The starting design is a 90-residue minibinder, modelled with its strands and loops lying against a DUF6751 family protein from Absicoccus.

Target sequence: MLDADQVITHVYSVYDKATRTNDHKKEVLTGSWFRKSQVAIENRSAVNADSVVVRIPVATVADAPVIKATDYMVLGDADIEGKTLADIKKAYPECFEVQSVTYNMHSVSGYSKHVRVSGS

Starting binder: GLRKFVLKDKDGRTLYAIVKEAPEDDENRLPYLIFIGKDENDPVLAFMVEVDSDEELKNKALPIVYKKGASDLGIPDFEVESIELVEEEN

The predicted pose of the binder on its target:
Amino acid sequence: MLDADQVITHVYSVYDKATRTNDHKKEVLTGSWFRKSQVAIENRSAVNADSVVVRIPVATVADAPVIKATDYMVLGDADIEGKTLADIKKAYPECFEVQSVTYNMHSVSGYSKHVRVSGS
Amino acid sequence: GLRKFVLKDKDGRTLYAIVKEAPEDDENRLPYLIFIGKDENDPVLAFMVEVDSDEELKNKALPIVYKKGASDLGIPDFEVESIELVEEEN
């Protein structure tokens, strides 16, 4: 298993039908956070193409958190109360919008079940 | 919530599903994470779907997911004859 002892906050939206507004909620998870530093060539110049991969280990399939594209991941135990998403991004520079989620539920030698989350 | 289903075809072959739902997202859709497999407690193939209602999950999304899951599990001729809800957690 990866060294999966970092605190990670999963931020997601919940639609409140009574007020017809969205609230942000959080789920605090334990996993590994890896930033891949990359430079890409666009229009004949170098640009930052960093991405992040998060892995959340789980014991069983039933324990897997539901994480979706357009959710946000924040390194640490983020305080989201009373904050917009813009406020959260400003307060927590290590965060990303989820672009891909893979549920790796096969247990194989050297790896246990985990949810892989990535974005930039 | 979490629901567990047993799916059977006419030849007595069995697949299992675990369906997890998440709160309605900011686009008024119901997200479901669906695990399909041959092992009752370890259905390892995952599918994410978003539908407008639980009825659409049952009538539109699940038939597609089960057919795709069966193909990926090497039994593409699995044709579901029955779907039984066997466990539900709130």

The binder's Leu33, Phe35, Val44 and Ala46 cover a mostly hydrophobic target patch formed by Val61, Val66, Tyr103, Met105 and His106. Its third strand meets the target's Tyr12 to Tyr15 stretch, with a backbone hydrogen bond from the binder's Glu24 to Tyr15. The binder's Glu24 and Asp42 also form salt bridges with the target's Lys17 and Lys113, respectively.

All structures and binding changes here come from a model's predictions for each variant, not from measurements. Mutations are always in the binder, and each mutant is compared with the reference, the best design so far.

## Mutant 1

With P23M, D42I and V44W, does the binder become less sticky? Yes, much less, the model predicts.

In the reference, Pro23 rests on the target's Tyr12 and Val14, and Val44 on its Met105 and His106. Isoleucine cannot keep Asp42's salt bridge, and tryptophan may crowd position 44, but the mutant has no reliable pose to inspect.

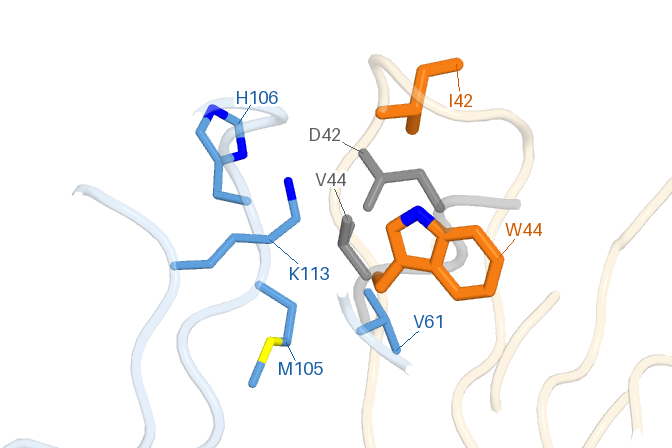
V44W and D42I near the target's Met105, His106 and Lys113, with old side chains gray, new ones orange and target residues blue. Here and below, any dashes link polar atoms that lie close in one sampled model; a bond that most other predictions lack is treated as absent in the text.

## Mutant 2

Do L2I, A22N and D42N sacrifice binding strength? Yes, predicted strength drops sharply.

The binder's Leu2 and Ala22 originally touch the target's Ala62 and Val66. Asparagine adds polarity beside that valine and removes the charge at 42. Either could hurt, though the model cannot place this mutant with confidence.

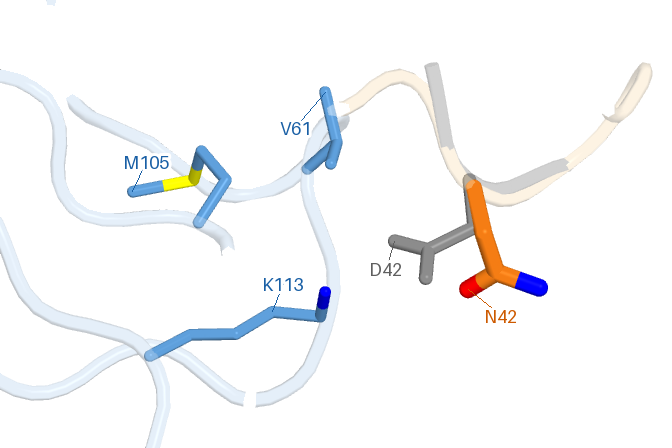
D42N near the target's Met105 and Lys113, with the mutant overlaid on the earlier pose.

## Mutant 3

How does predicted affinity respond to F35L and P43L? It falls steeply.

The binder's Phe35 reaches the target's Val61, Tyr103 and Met105, while Pro43 only grazes Val61. No convincing complex emerges. Leucine may fill the ring's space poorly, or the loop may miss proline's stiffness.

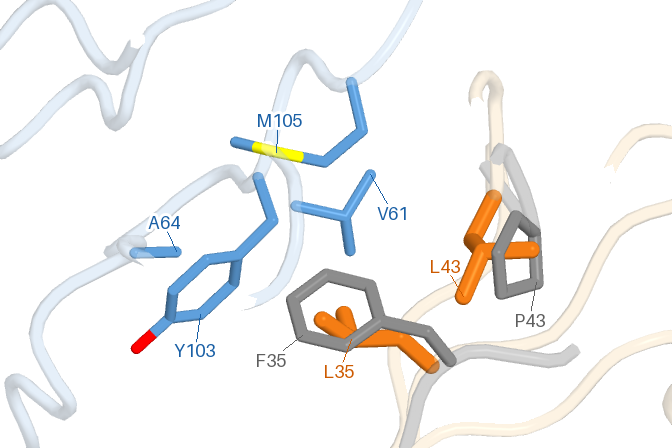
F35L and P43L beside the target's Val61, Tyr103 and Met105.

## Mutant 4

Do D25L and L33F make the binder less sticky? Yes, far less in the prediction.

The binder's Asp25 hardly engages the target, whereas Leu33 sits against the target's Val66 and Tyr103. A rigid ring may not fit there, but the pose is too uncertain to tell.

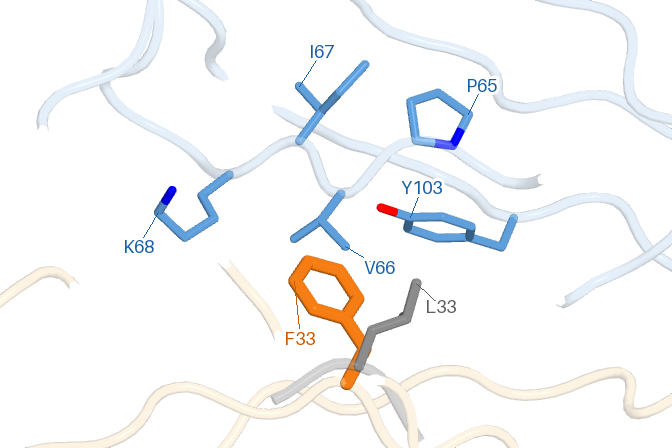
L33F near the target's Val66 and Tyr103.

## Mutant 5

Is binding strength sacrificed with F35V and V44M? Yes, the computed loss is large.

Both binder positions originally touch the target's Met105. One side chain shrinks and the other lengthens, so staying hydrophobic is apparently not enough. The model finds no dependable arrangement.

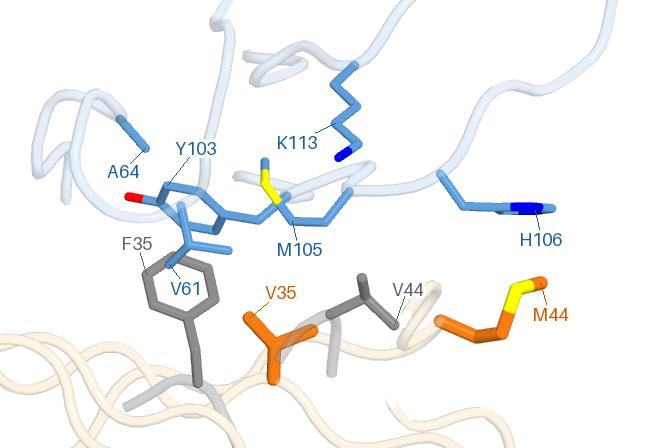
F35V and V44M around the target's Val61, Tyr103, Met105 and His106.

## Mutant 6

What do L2I, D42G and A46M do to predicted affinity? It drops a long way.

Glycine gives up the bridge to the target's Lys113, and methionine needs more room than Ala46 occupies against the target's Tyr103. Without a trustworthy pose, these remain possible explanations.

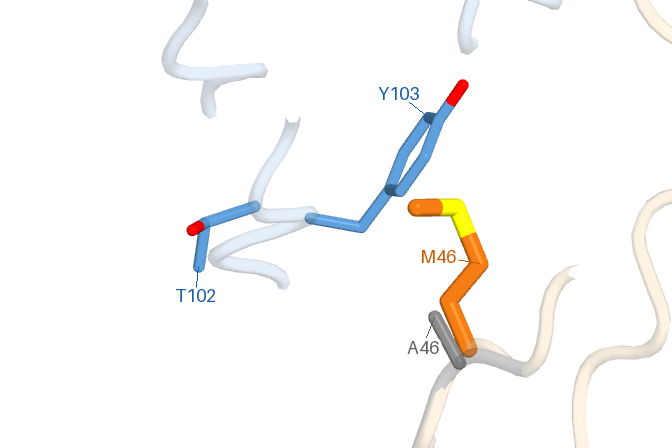
A46M by the target's Thr102 and Tyr103, with the mutant overlaid on the earlier pose.

## Mutant 7

With F35M, P43V and V44N, is the binder less sticky? Yes, it is modelled as much less sticky.

The binder loses an aromatic ring and a proline, and puts a polar amide where valine met the target's Met105 and His106. That plausibly spoils the hydrophobic fit, although the binding position is unresolved.

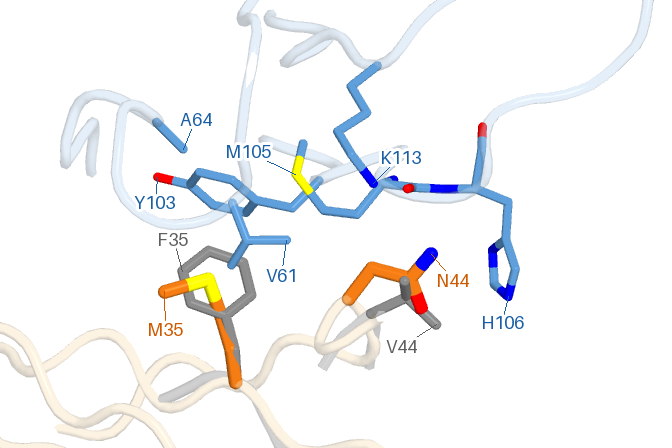
V44N and F35M near the target's Tyr103, Met105 and His106, with the mutant overlaid on the earlier pose.

## Mutant 8

Do P31I, L33A and F35A cost binding strength? Yes, a great deal is predicted to go.

The binder's Pro31 originally leans on the target's Lys68. The alanines remove much of the surface that covered the target's Val61, Val66 and Tyr103, a likely reason why no credible pose appears.

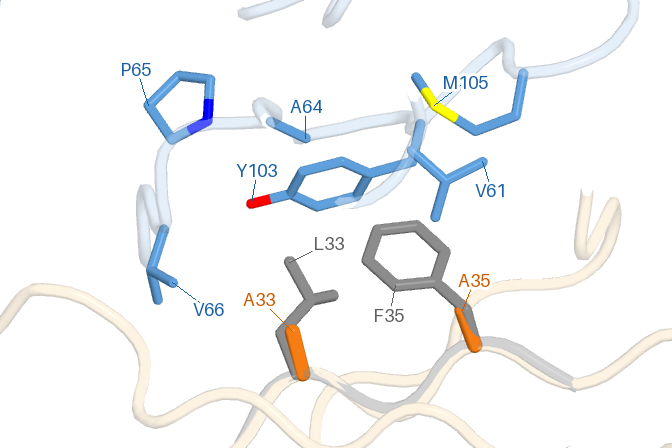
F35A and L33A facing the target's Val61, Val66 and Tyr103, with the mutant overlaid on the earlier pose.

## Mutant 9

How does D25E change predicted affinity? It rises.

Asp25 only brushes the target's Ser13, Tyr15 and Lys68. Glu25, one carbon longer, lies against Lys68 and forms a salt bridge with it, while its backbone hydrogen-bonds to the target's Asn22. The added reach seems to outweigh approaching the target's negative Asp71. D25E joins the reference.

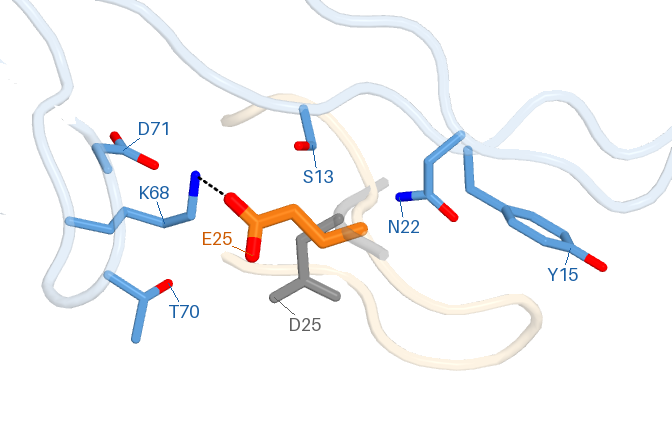
D25E among the target's Asn22, Lys68 and Asp71.

## Mutant 10

Do L2V, P23W and V44F leave the binder less sticky? Yes, markedly so in the model.

All three keep their target partners, and the binder's Pro31 and Met48 add contacts with the target's Val66. However, Glu24 loses its backbone bond to the target's Tyr15, and Glu25 lets go of the target's Lys68. The larger rings may shift the binder enough to loosen its third strand.

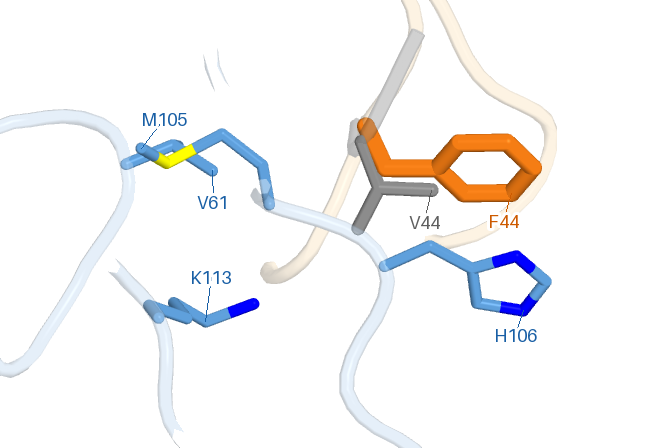
V44F beside the target's Met105 and His106.

## Mutant 11

Does P23R sacrifice binding strength? Yes, the predicted penalty is heavy.

Arg23 keeps proline's contact with the target's Tyr12 but loses Val14. It bridges to the target's Asp71 and hydrogen-bonds to the Val66 backbone, while approaching the positive Lys68. The binder's Glu50 now pairs with that lysine, but Glu25 no longer does, and Glu24's backbone bond to Tyr15 breaks. These losses may outweigh the gains.

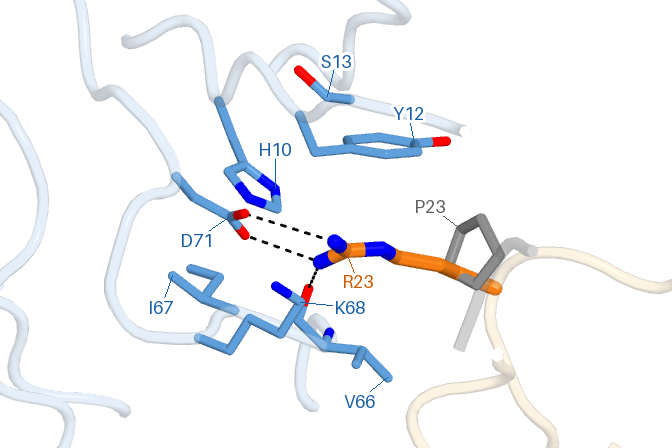
P23R near the target's Tyr12, Val66, Lys68 and Asp71, with the old binder overlaid on the new pose.

## Mutant 12

What happens to predicted affinity with V44A? It falls.

Ala44 still touches the target's Met105 and His106, and the only contact lost is between the binder's Pro31 and the target's Lys68. That explains little, though alanine presumably fills the site less fully than valine.

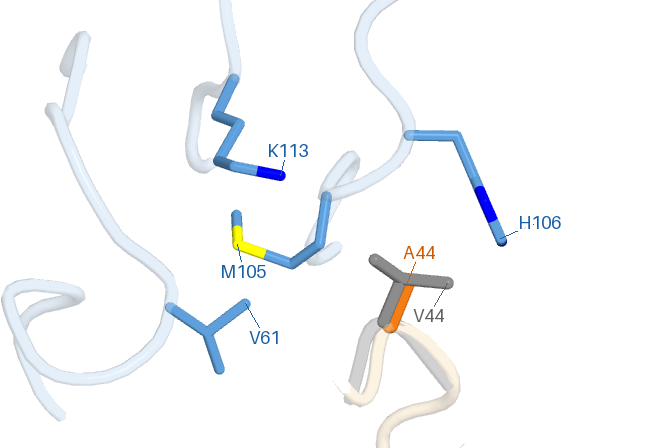
V44A next to the target's Met105 and His106.

## Mutant 13

With P23R, E24L and D52K, does the binder become less sticky? No, it is predicted to be stickier.

Arg23 again bridges to the target's Asp71 and packs against Tyr12, Val14 and Lys68. Leu24 trades the salt bridge with the target's Lys17 for packing against Tyr15 and Lys17, and the backbone bond survives. Position 52 has no stable target contact before or after.

Since P23R alone fares badly, its companions matter. Leucine may hold the strand in place, but an effect of Lys52 cannot be excluded. All three enter the reference.

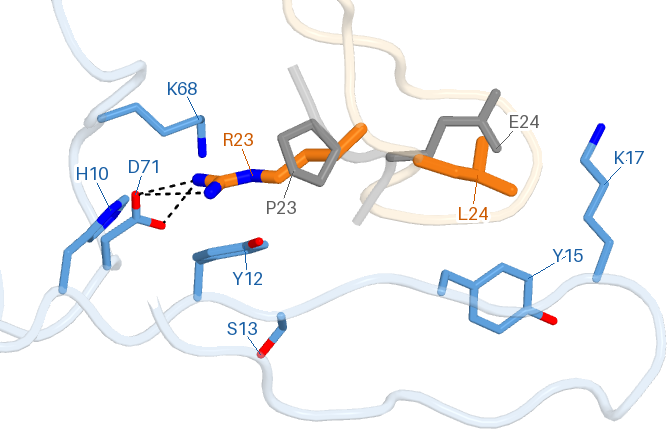
P23R and E24L along the target's Tyr12, Tyr15, Lys17 and Asp71.

## Mutant 14

Do E27P and P31S give up binding strength? No, predicted strength improves.

Pro27 stays against the target's Tyr15, although Glu27's hydrogen bond to it and salt bridge with the target's Arg20 disappear. Ser31 adds a hydrogen bond to the target's Lys68, and the binder's Met48 settles onto Val66 and Lys68. Glu25 stops packing on Lys68 but keeps its bridge and clears the target's Asp71. A stiffer loop or better lysine contacts could explain the gain. Both mutations are carried forward.

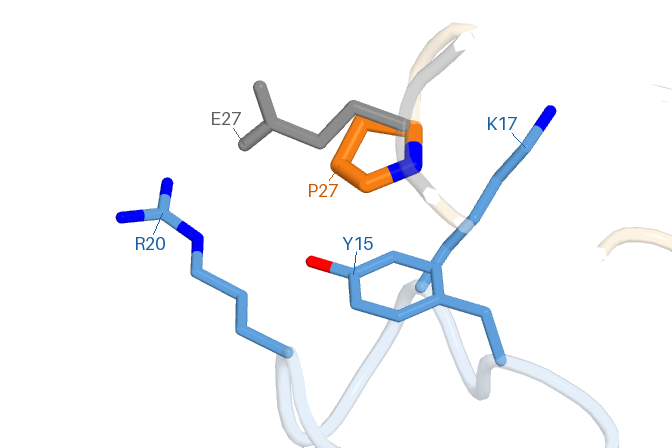
E27P by the target's Tyr15 and Arg20.

## Mutant 15

Where does predicted affinity go with R23D and L24E? It falls a long way.

Asp23 hydrogen-bonds to the target's Tyr12 but loses arginine's links to Asp71 and the Val66 backbone. Glu24 regains the bridge to the target's Lys17 at the expense of leucine's packing. The binder's Ser31 hydrogen bond and Met48 contacts also vanish, suggesting that the disturbance spreads.

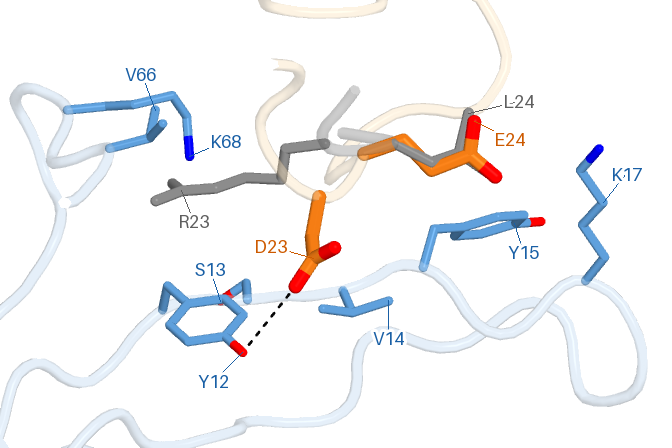
R23D and L24E near the target's Tyr12, Tyr15 and Lys17.

## Mutant 16

Do D42L and E50Q make the binder less sticky? Yes, much less, by the model's estimate.

Two salt bridges go: Leu42 leaves the target's Lys113 for Ser107, and Gln50 scarcely reaches its Lys68. The binder's Ser31 loses its hydrogen bond, while Val44 and Met48 slip off the target's Met105 and Val66. Either missing charge could be responsible.

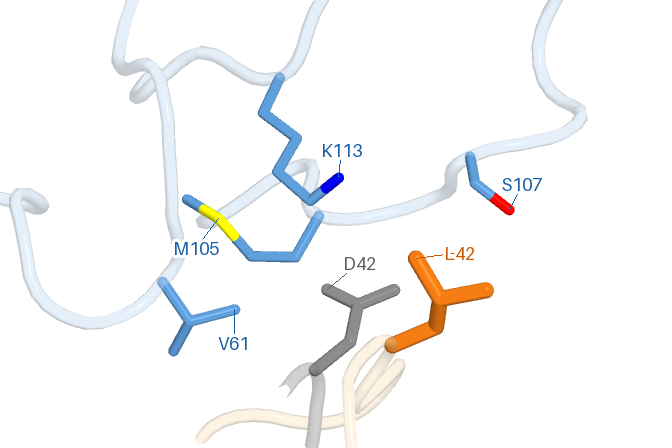
D42L near the target's Ser107 and Lys113.

## What this target wants

The best design is mutant 14, carrying P23R, E24L, D25E, E27P, P31S and D52K. Its modelled interface is confident, and it is predicted to bind far better than the start.

Final binder: GLRKFVLKDKDGRTLYAIVKEARLEDPNRLSYLIFIGKDENDPVLAFMVEVKSDEELKNKALPIVYKKGASDLGIPDFEVESIELVEEEN

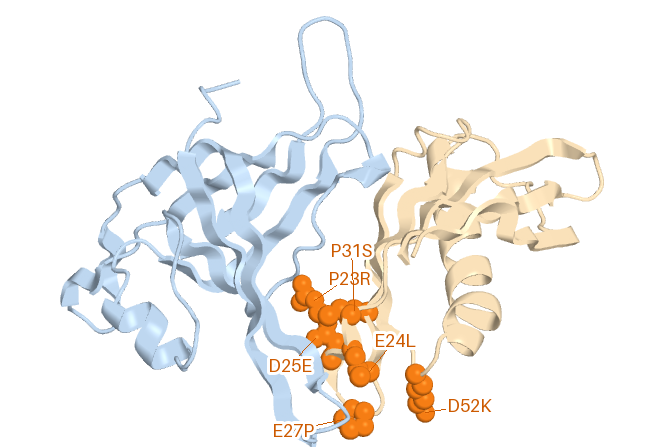
The final complex, with the target pale blue, the binder pale orange and side chains that differ from the start as orange spheres.

The predictions favor keeping the binder's Leu33, Phe35, Val44 and Ala46 over the target's hydrophobic patch. Every mutant altering them does worse, with larger or smaller side chains, though only V44A is tested alone.

On the third strand, they favor a backbone bond to the target's Tyr15, with the binder's Leu24 and Pro27 against that ring. Arg23 suits the target's Asp71, but helps only as part of a combination with Leu24 and Lys52.

Around the target's Lys68, the favored binder residues are the long acids Glu25 and Glu50, a hydrogen-bonding Ser31 and a packing Met48. Asp42 supplies the acid for the target's Lys113, and no mutant replacing it improves, although all carry other changes too.

The predictions argue against resizing the central hydrophobic side chains, neutralizing those acids, or adding contacts at the expense of the strand's backbone bond.